User: The target is the bacterial addiction module toxin RelE.

Target sequence: MKVIITDEAKVNFNKLDGSVKKQIIKALEKLETLKDPRDSGKALVANLNGLWRYRVGDYRLICLLKDDELIILLLNIVKRDEAYLDKNVKLLLKLKEKAEKSS

Starting minibinder: QLSPEEFLIAAGNTNEDIAKQQGIDPADDAVDMLVAALAAQYQGQAPPELSPEEQKKANRILSQVKKEAEKEGGDIHEFFKRQYERRQAQ

In silico complex, binder last:
């Protein structure tokens, strides 16, 4: 599947330290080689159902998997200790809704 | 009562804190899987499957969550609600 990075995810990516950026790029390249992106990472559930999470060091890559389009859509990159902050959960719900409507 | 969104936030933050107390890395997959299971149950949904290793760690964390809730005289849902309210007051 092909990874596409949203504008929101690019903003957060650009703020990261260079070594962290390299780790995330390597992880995204690995994701594109998978025949099934669900062979790694974990599903999110409850009100975030339909999203997928991959772990890279202290960061989490939050993705929407678009099987019909063969796309892994990277919605956001969050630090692990900020993942359950009110603002981050609300933003992911908005990004999920927007991305599902655009398909 | 907490909304499903508020419950997810409260359970996530609380289980991360208790994982640290148990010597479990709060970024460990078991923490996220436990939070997912609790949130699914709160919404009447089927919980995700955990690996045997994840289940073992999740059980340790959940046992401690229940003990902390009992100290306050309520169930774990009331405990998460109080933790959420405390974080909102900061």
């Amino acid at each position: 599947m092909k990874v596409i990075i949203t504008d929101e995810a690019k903003v957060n990516f650009n703020k990261l330290d260079g070594s962290v950026k390299k780790q995330i790029i390597k992880a995204l390249e690995k994701l594109e080689t998978l025949k099934d992106p669900r062979d790694s990472g974990k599903a999110l559930v409850a009100n975030l159902n339909g999203l997928w999470r991959y772990r890279v060091g202290d960061y989490r890559l939050i993705c929407l998997l678009k099987d019909d389009e063969l796309i892994i859509l990277l919605l956001n990159i969050v630090k692990r200790d900020e993942a359950y902050l009110d603002k981050n959960v609300k933003l992911l719900l908005k990004l999920k809704e927007k991305a599902e409507k655009s398909s | 009562q907490l909304s499903p969104e508020e419950f997810l936030i409260a359970a996530g933050n609380t289980n991360e804190d208790i994982a640290k107390q148990q010597g479990i890395d709060p970024a460990d997959d078991a923490v996220d899987m436990l939070v997912a299971a609790l949130a699914a149950q709160y919404q009447g949904q089927a919980p995700p499957e955990l690996s045997p290793e994840e289940q073992k760690k999740a059980n340790r964390i959940l046992s401690q969550v229940k003990k902390e809730a009992e100290k306050e005289g309520g169930d774990i849902h009331e405990f998460f609600k109080r933790q959420y309210e405390r974080r909102q007051a900061q």

Expert: Every structure and effect on binding here comes from computational assessment of the interface rather than from experiment.

User: The first design makes the binder replacements N13L in helix 1 and A27Q in a loop. What happens?

Expert: The starting binder has no reliable placement on RelE, so neither old residue has assignable contacts. The predicted effect is negative. The new design cannot be placed either, leaving the drop unexplained. The starting sequence remains the parent, the best design so far, on which the next is built.

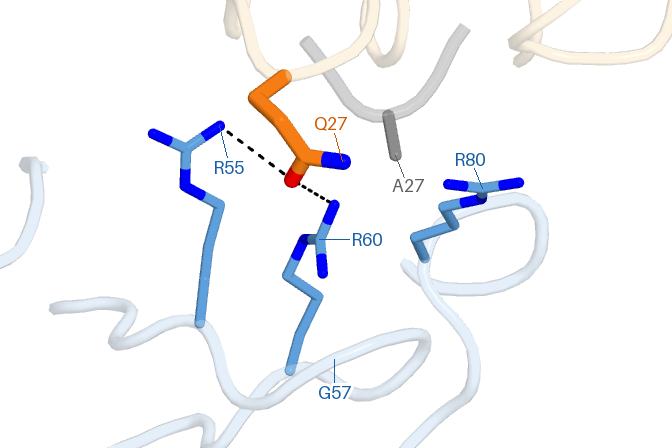
A27Q near target R55, G57, R60 and R80, with the old side chain gray, the new one orange and target residues blue. Here and below, any dashes link polar atoms that lie close in one sampled model; a bond that most other predictions lack is treated as absent in the text.

User: What about I9Q in helix 1, A27V in the loop, and A36E and A40S in helix 2?

Expert: The old contacts are again unknown. This design ranks lower than the parent. Three replacements add polarity, but without a trustworthy model of the complex, none can be blamed.

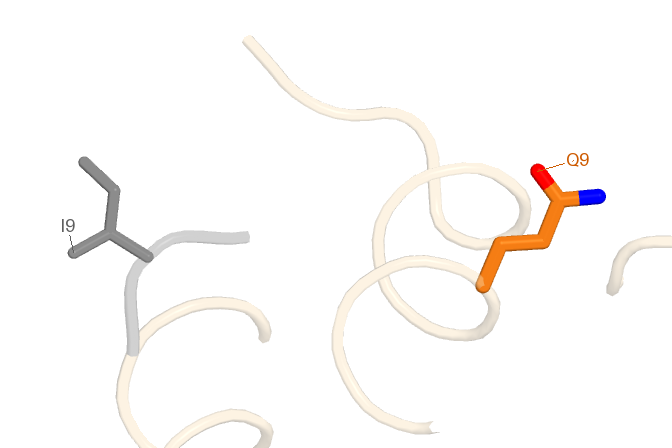
I9Q, with the old binder overlaid on the new pose and no target residue close enough to draw.

User: And D32Q in helix 2 with Q45F in a loop?

Expert: These remove a negative charge and add an aromatic ring, at positions whose partners are uncertain. Predicted affinity falls. The binding arrangement stays unresolved and offers no explanation.

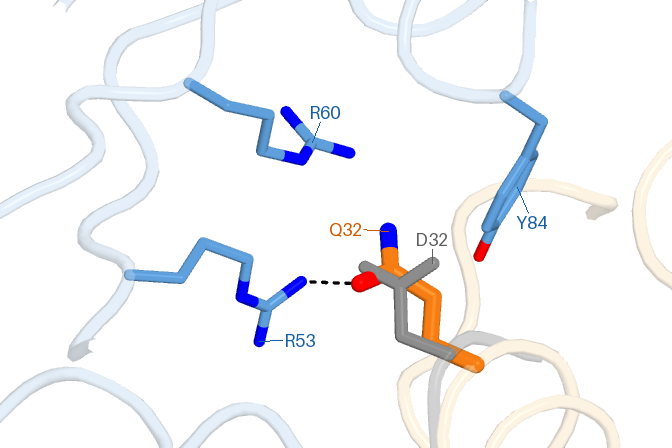
D32Q with target R53, R60 and Y84.

User: How do G12A and E16A in helix 1 fare with Q43G in helix 2 and Q88E in helix 4?

Expert: None of the four old residues has a dependable contact. The combination ranks lower, and its position on RelE is also uncertain, so the cause stays open.

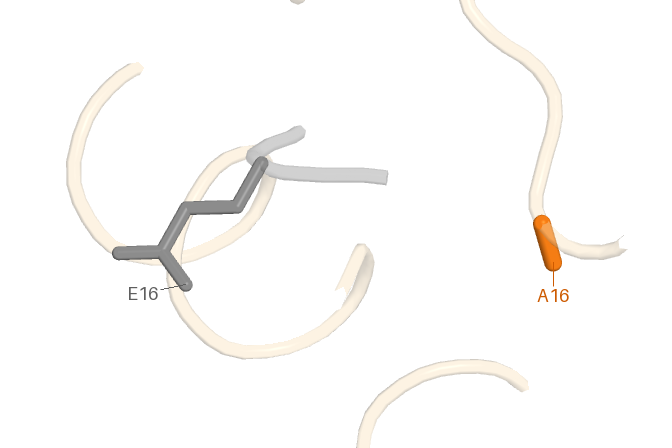
E16A, with the old binder overlaid on the new pose and no target residue within drawing range.

User: What does E16D do alone?

Expert: It shortens a helix 1 glutamate, whose contacts are unknown, by one methylene while keeping the charge. Predicted affinity rises, and this design becomes the parent. The binder now adopts a well-defined pose, with its D16 forming a salt bridge to target R80. Aspartate may hold the carboxylate at a better distance from the arginine, with less flexibility to lose on binding.

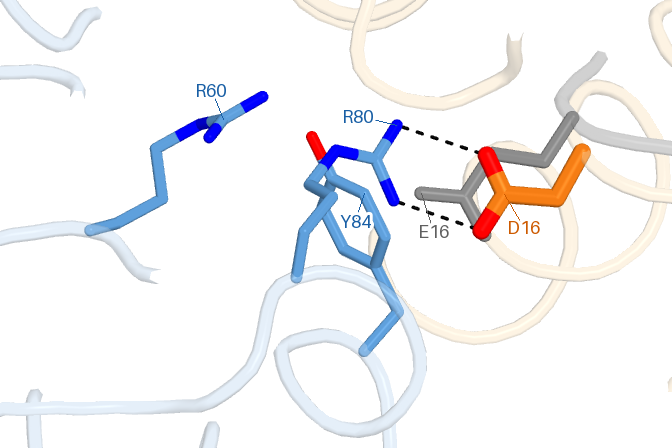
E16D with target R60, R80 and Y84.

User: Building on that, what about E54K in helix 3?

Expert: Binder E54 forms a salt bridge with target K42. Reversing its charge has a negative predicted effect, and the pose becomes uncertain again. The likely reason is that an attractive pair gives way to two lysines that repel each other.

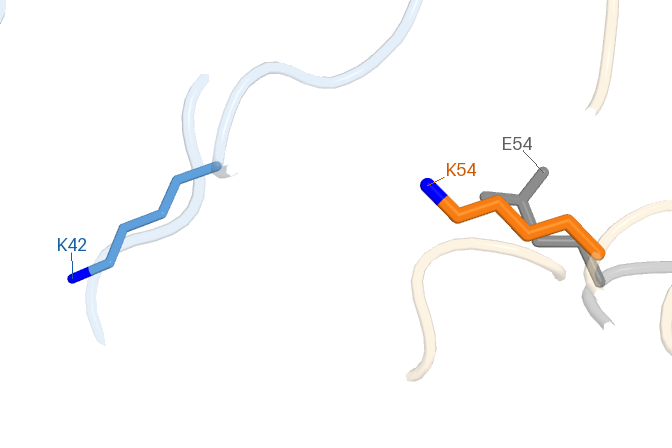
E54K with target K42.

User: What happens with N13Y in helix 1?

Expert: Binder N13 rests against target Y84 and hydrogen-bonds to its backbone. Predicted affinity falls sharply, and no dependable complex emerges. A bond to the backbone demands precise reach and direction, which the much larger tyrosine probably cannot reproduce despite its hydroxyl.

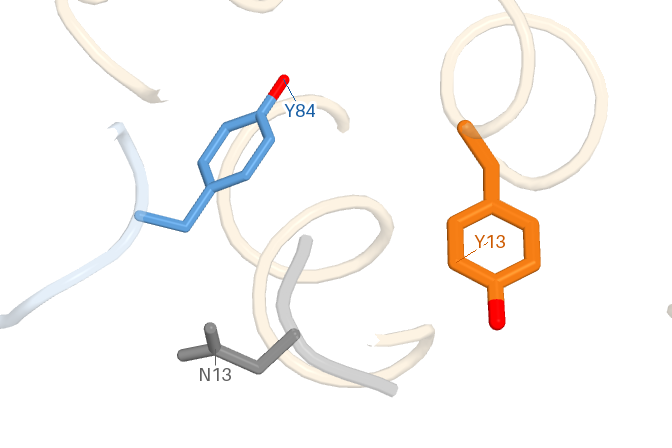
N13Y overlaid on the parent's pose, with target Y84.

User: Suppose the binder takes N15A in helix 1, M33E and Q43A in helix 2, and A46P in a loop.

Expert: Binder M33 lies against target K42, and binder Q43 against target A46. The binder's own N15 and A46 make no lasting contact with RelE. The predicted effect is positive, and all four replacements enter the parent.

Binder E33 keeps the packing against target K42 and adds salt bridges to both K42 and R53. Binder A43 still meets target A46, while binder A15 and P46 have no steady partners. Elsewhere, binder D32 loses a hydrogen bond to target Y84. Placing an acid between two basic residues plausibly explains the gain, though M33E is not tested alone.

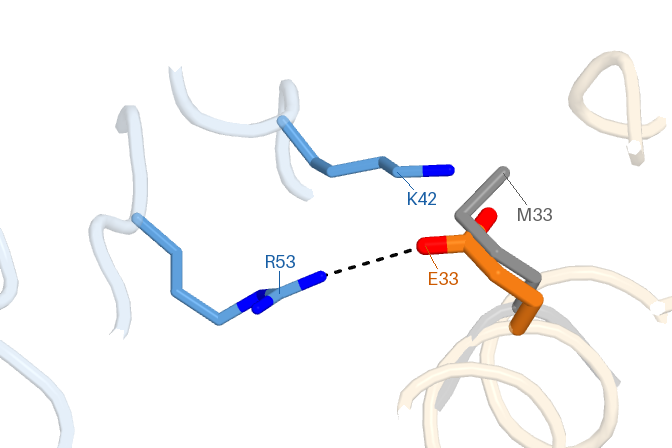
M33E with target K42 and R53.

User: Next is I9L in helix 1, E33D and V35A in helix 2, and Q88S in helix 4. How does it compare?

Expert: Binder I9 sits against target D86 and V89, and binder E33 bridges target K42 and R53. Binder V35 contacts target Y84, and binder Q88 hydrogen-bonds to target D86. The design ranks far lower and has no reliable pose. These replacements look conservative, but three shorten a contacting side chain and one changes its branching, so several contacts may weaken together.

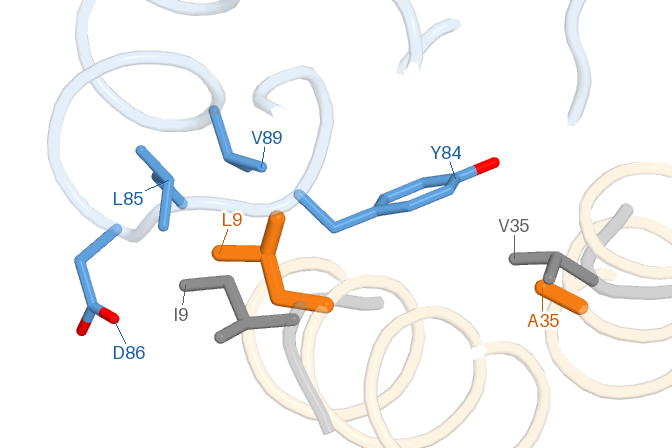
I9L and V35A overlaid on the parent's pose, with target Y84, L85, D86 and V89.

User: What about N13D with A27E?

Expert: Binder N13 bonds to the backbone of target Y84. Binder A27 lies against target R80 and uses its own backbone to hydrogen-bond with target R60. The predicted effect is strongly negative, and new contacts cannot be assigned. Aspartate lacks asparagine's hydrogen-bond donor, and glutamate may crowd the loop. Either could matter, so nearby arginines do not guarantee that added acids help.

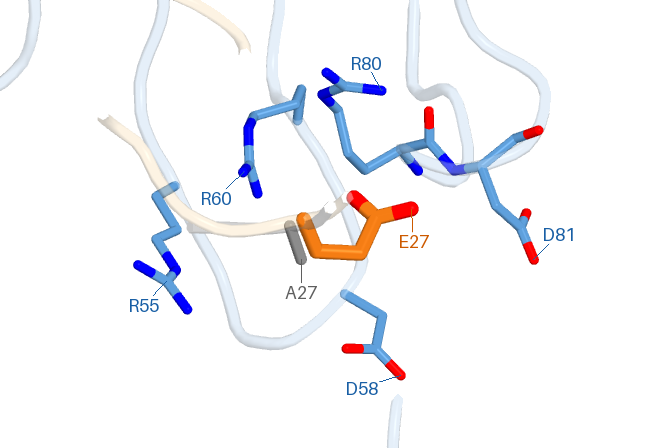
A27E overlaid on the parent's pose, with target R55, D58, R60, R80 and D81.

User: And D16V, A27Q and D32Q, together with R87L in helix 4?

Expert: Binder D16 pairs with target R80, while binder A27 and D32 each engage target R60 and R80, D32 through salt bridges. Binder R87 only grazes target L85. Predicted affinity falls steeply, leaving the placement unresolved. Removing two acids around target R80 is a likely cause, although the other replacements may contribute.

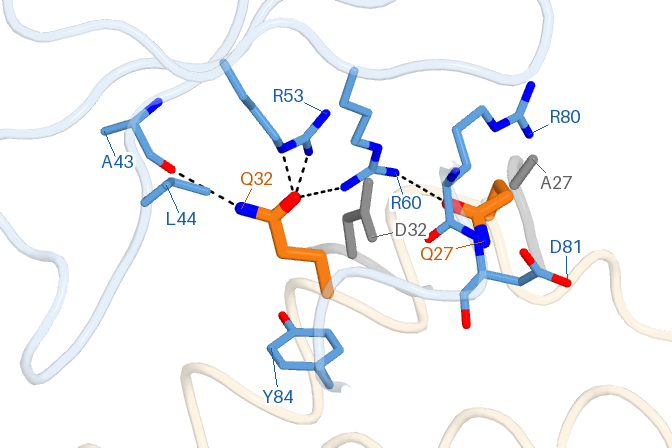
D32Q and A27Q with target A43, L44, R53, R60, R80, D81 and Y84.

User: What if helix 2 takes V31W, D32Q, V35F and A43F?

Expert: In the parent, V31 brushes target R80, D32 bridges target R60 and R80, V35 meets target Y84, and A43 meets target A46. This design ranks much lower, with no settled binding geometry. Three aromatic side chains may overfill a closely fitting helix face, while glutamine gives up the charge needed for salt bridges.

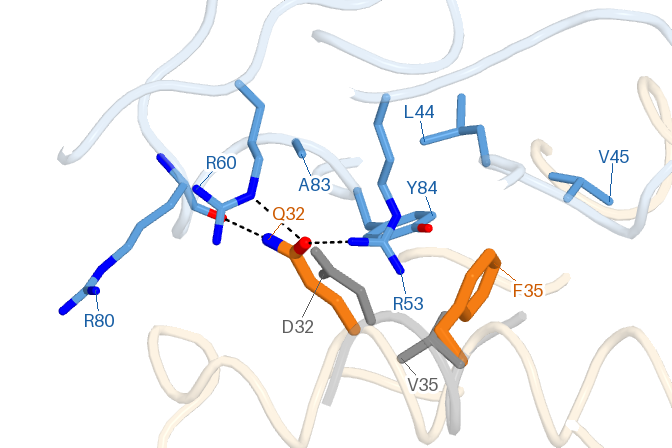
D32Q and V35F with target L44, V45, R53, R60, R80, A83 and Y84.

User: How about E5Y and I9Y in helix 1, P26Q in the loop, and E54S?

Expert: Binder E5 lies along target K90 and L93, and binder I9 along target D86 and V89. The backbone of binder P26 hydrogen-bonds to target R80, and binder E54 pairs with target K42. The result is a large negative predicted effect, without a credible pose. Bulky rings, a looser loop and a missing salt bridge are all possible causes that this design cannot separate.

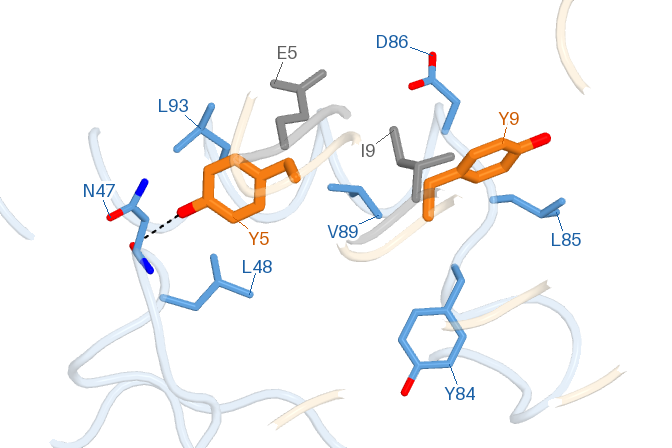
E5Y and I9Y with target N47, L48, Y84, L85, D86, V89 and L93.

User: What does G12W do by itself?

Expert: Binder G12, in helix 1, makes only glancing contact with target Y84. With tryptophan there, predicted affinity falls a long way and the binder loses its defined placement. A light contact need not mean spare room: glycine may let the helix approach more closely than an indole ring allows.

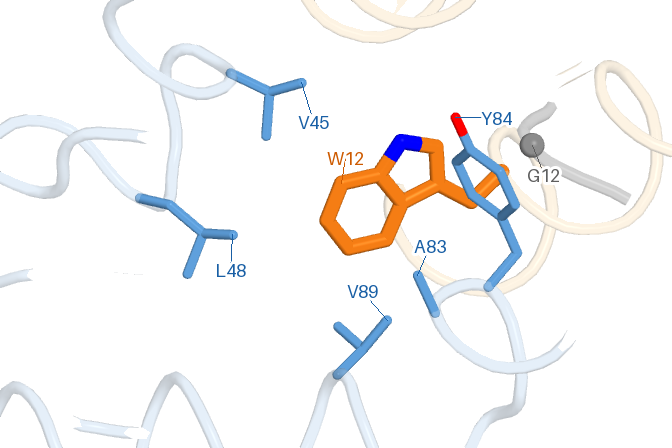
G12W with target V45, L48, A83, Y84 and V89.

User: What about combining I9L, N13D, V35A and E54L?

Expert: Binder I9 touches target D86 and V89, binder N13 and V35 both engage target Y84, and binder E54 bridges to target K42. The design ranks far lower than the parent, and its contacts are too uncertain to read. It plausibly loosens the fit around target Y84 while sacrificing a charge pair, but no replacement is isolated.

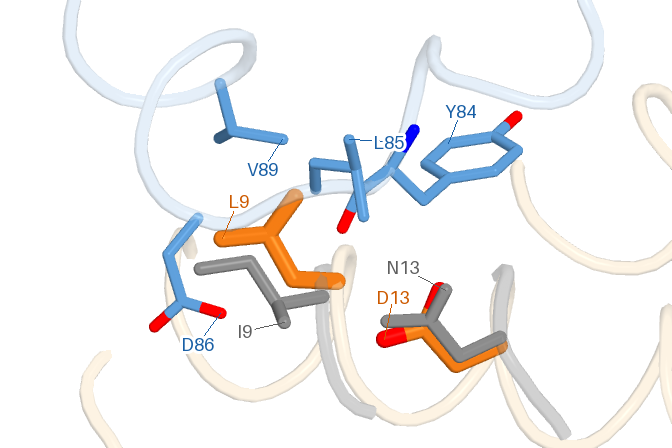
I9L and N13D overlaid on the parent's pose, with target Y84, L85, D86 and V89.

User: And N13Y paired with A39Y in helix 2?

Expert: Binder N13 has its hydrogen bond to the backbone of target Y84, and binder A39 just reaches target A46. The predicted effect is heavily negative, with no clear pose. N13Y alone causes a large drop in an earlier parent and may suffice here, so little can be concluded about A39Y.

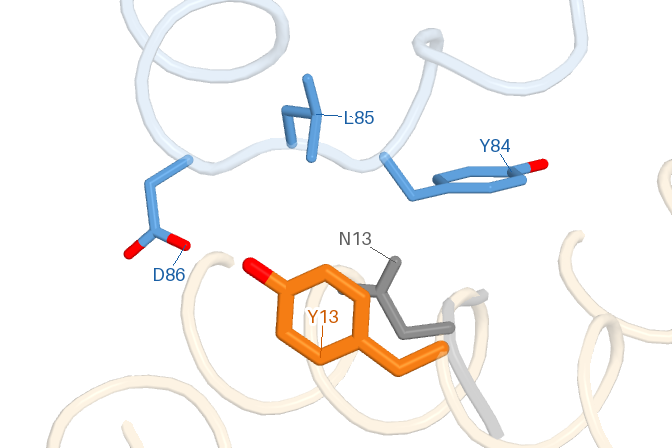
N13Y overlaid on the parent's pose, with target Y84, L85 and D86.

User: What happens with A37V and Y42H in helix 2?

Expert: Neither old binder residue touches RelE consistently. Predicted affinity rises substantially, and both replacements are kept.

The new residues have no persistent target contacts either, but the interface shifts elsewhere. Binder L8 trades packing against target Y84 for V89, binder P26 gains contact with target D81, and binder A27 with target D58. Salt bridges from binder D29 to target R55 and from binder D32 to target R60 disappear. The replacements may alter how the binder's helices settle together, but the contacts do not explain the size of the gain or show which replacement matters.

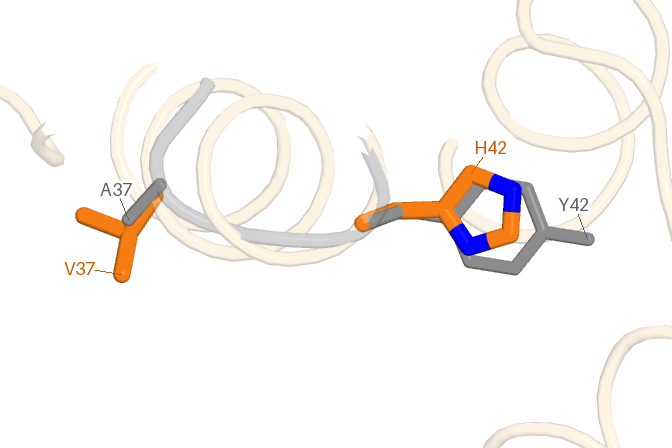
A37V and Y42H, with no target residue near enough to draw.

User: Which design is best overall, and what does RelE want from a binder?

Expert: The best carries N15A, E16D, M33E, A37V, Y42H, Q43A and A46P. It ranks far higher than the start and has a confidently predicted interface.

Its sequence: QLSPEEFLIAAGNTADDIAKQQGIDPADDAVDELVAVLAAQHAGQPPPELSPEEQKKANRILSQVKKEAEKEGGDIHEFFKRQYERRQAQ

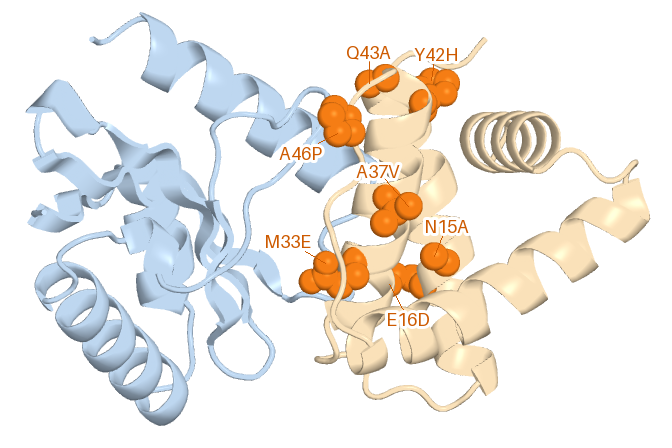
The whole final complex, with the target pale blue, the binder pale orange and side chains that differ from the start as orange spheres.

The predictions favor well-placed acids facing RelE's basic residues. Binder D16 pairs with target R80, D29 with target R53 and R60, D32 with target R53 and R80, E33 with target K42 and R53, and E54 with target K42. Length appears to count as well as charge, since aspartate outranks glutamate at binder position 16.

Around target Y84, they favor compact binder residues: glycine at 12, asparagine at 13 for the hydrogen bond to the target backbone, and valines at 31 and 35. Nearby, the binder's aliphatic L8 and I9 together cover target L48, D86 and V89, and its P4 and E5 rest on target N47 and L93, respectively. The backbone of binder loop 26 to 28 bonds to target R60 and R80, while binder Q45 bonds to the backbone of target A46 and binder Q88 to target D86.

The predictions disfavor large aromatics at binder positions 12 and 13 and a positive charge at 54. Less directly, the combined replacements argue against neutralizing binder D16 or D32, enlarging A27, or loading the contact face of helix 2 with rings. They favor keeping binder V37 and H42 together, even though neither steadily touches the target.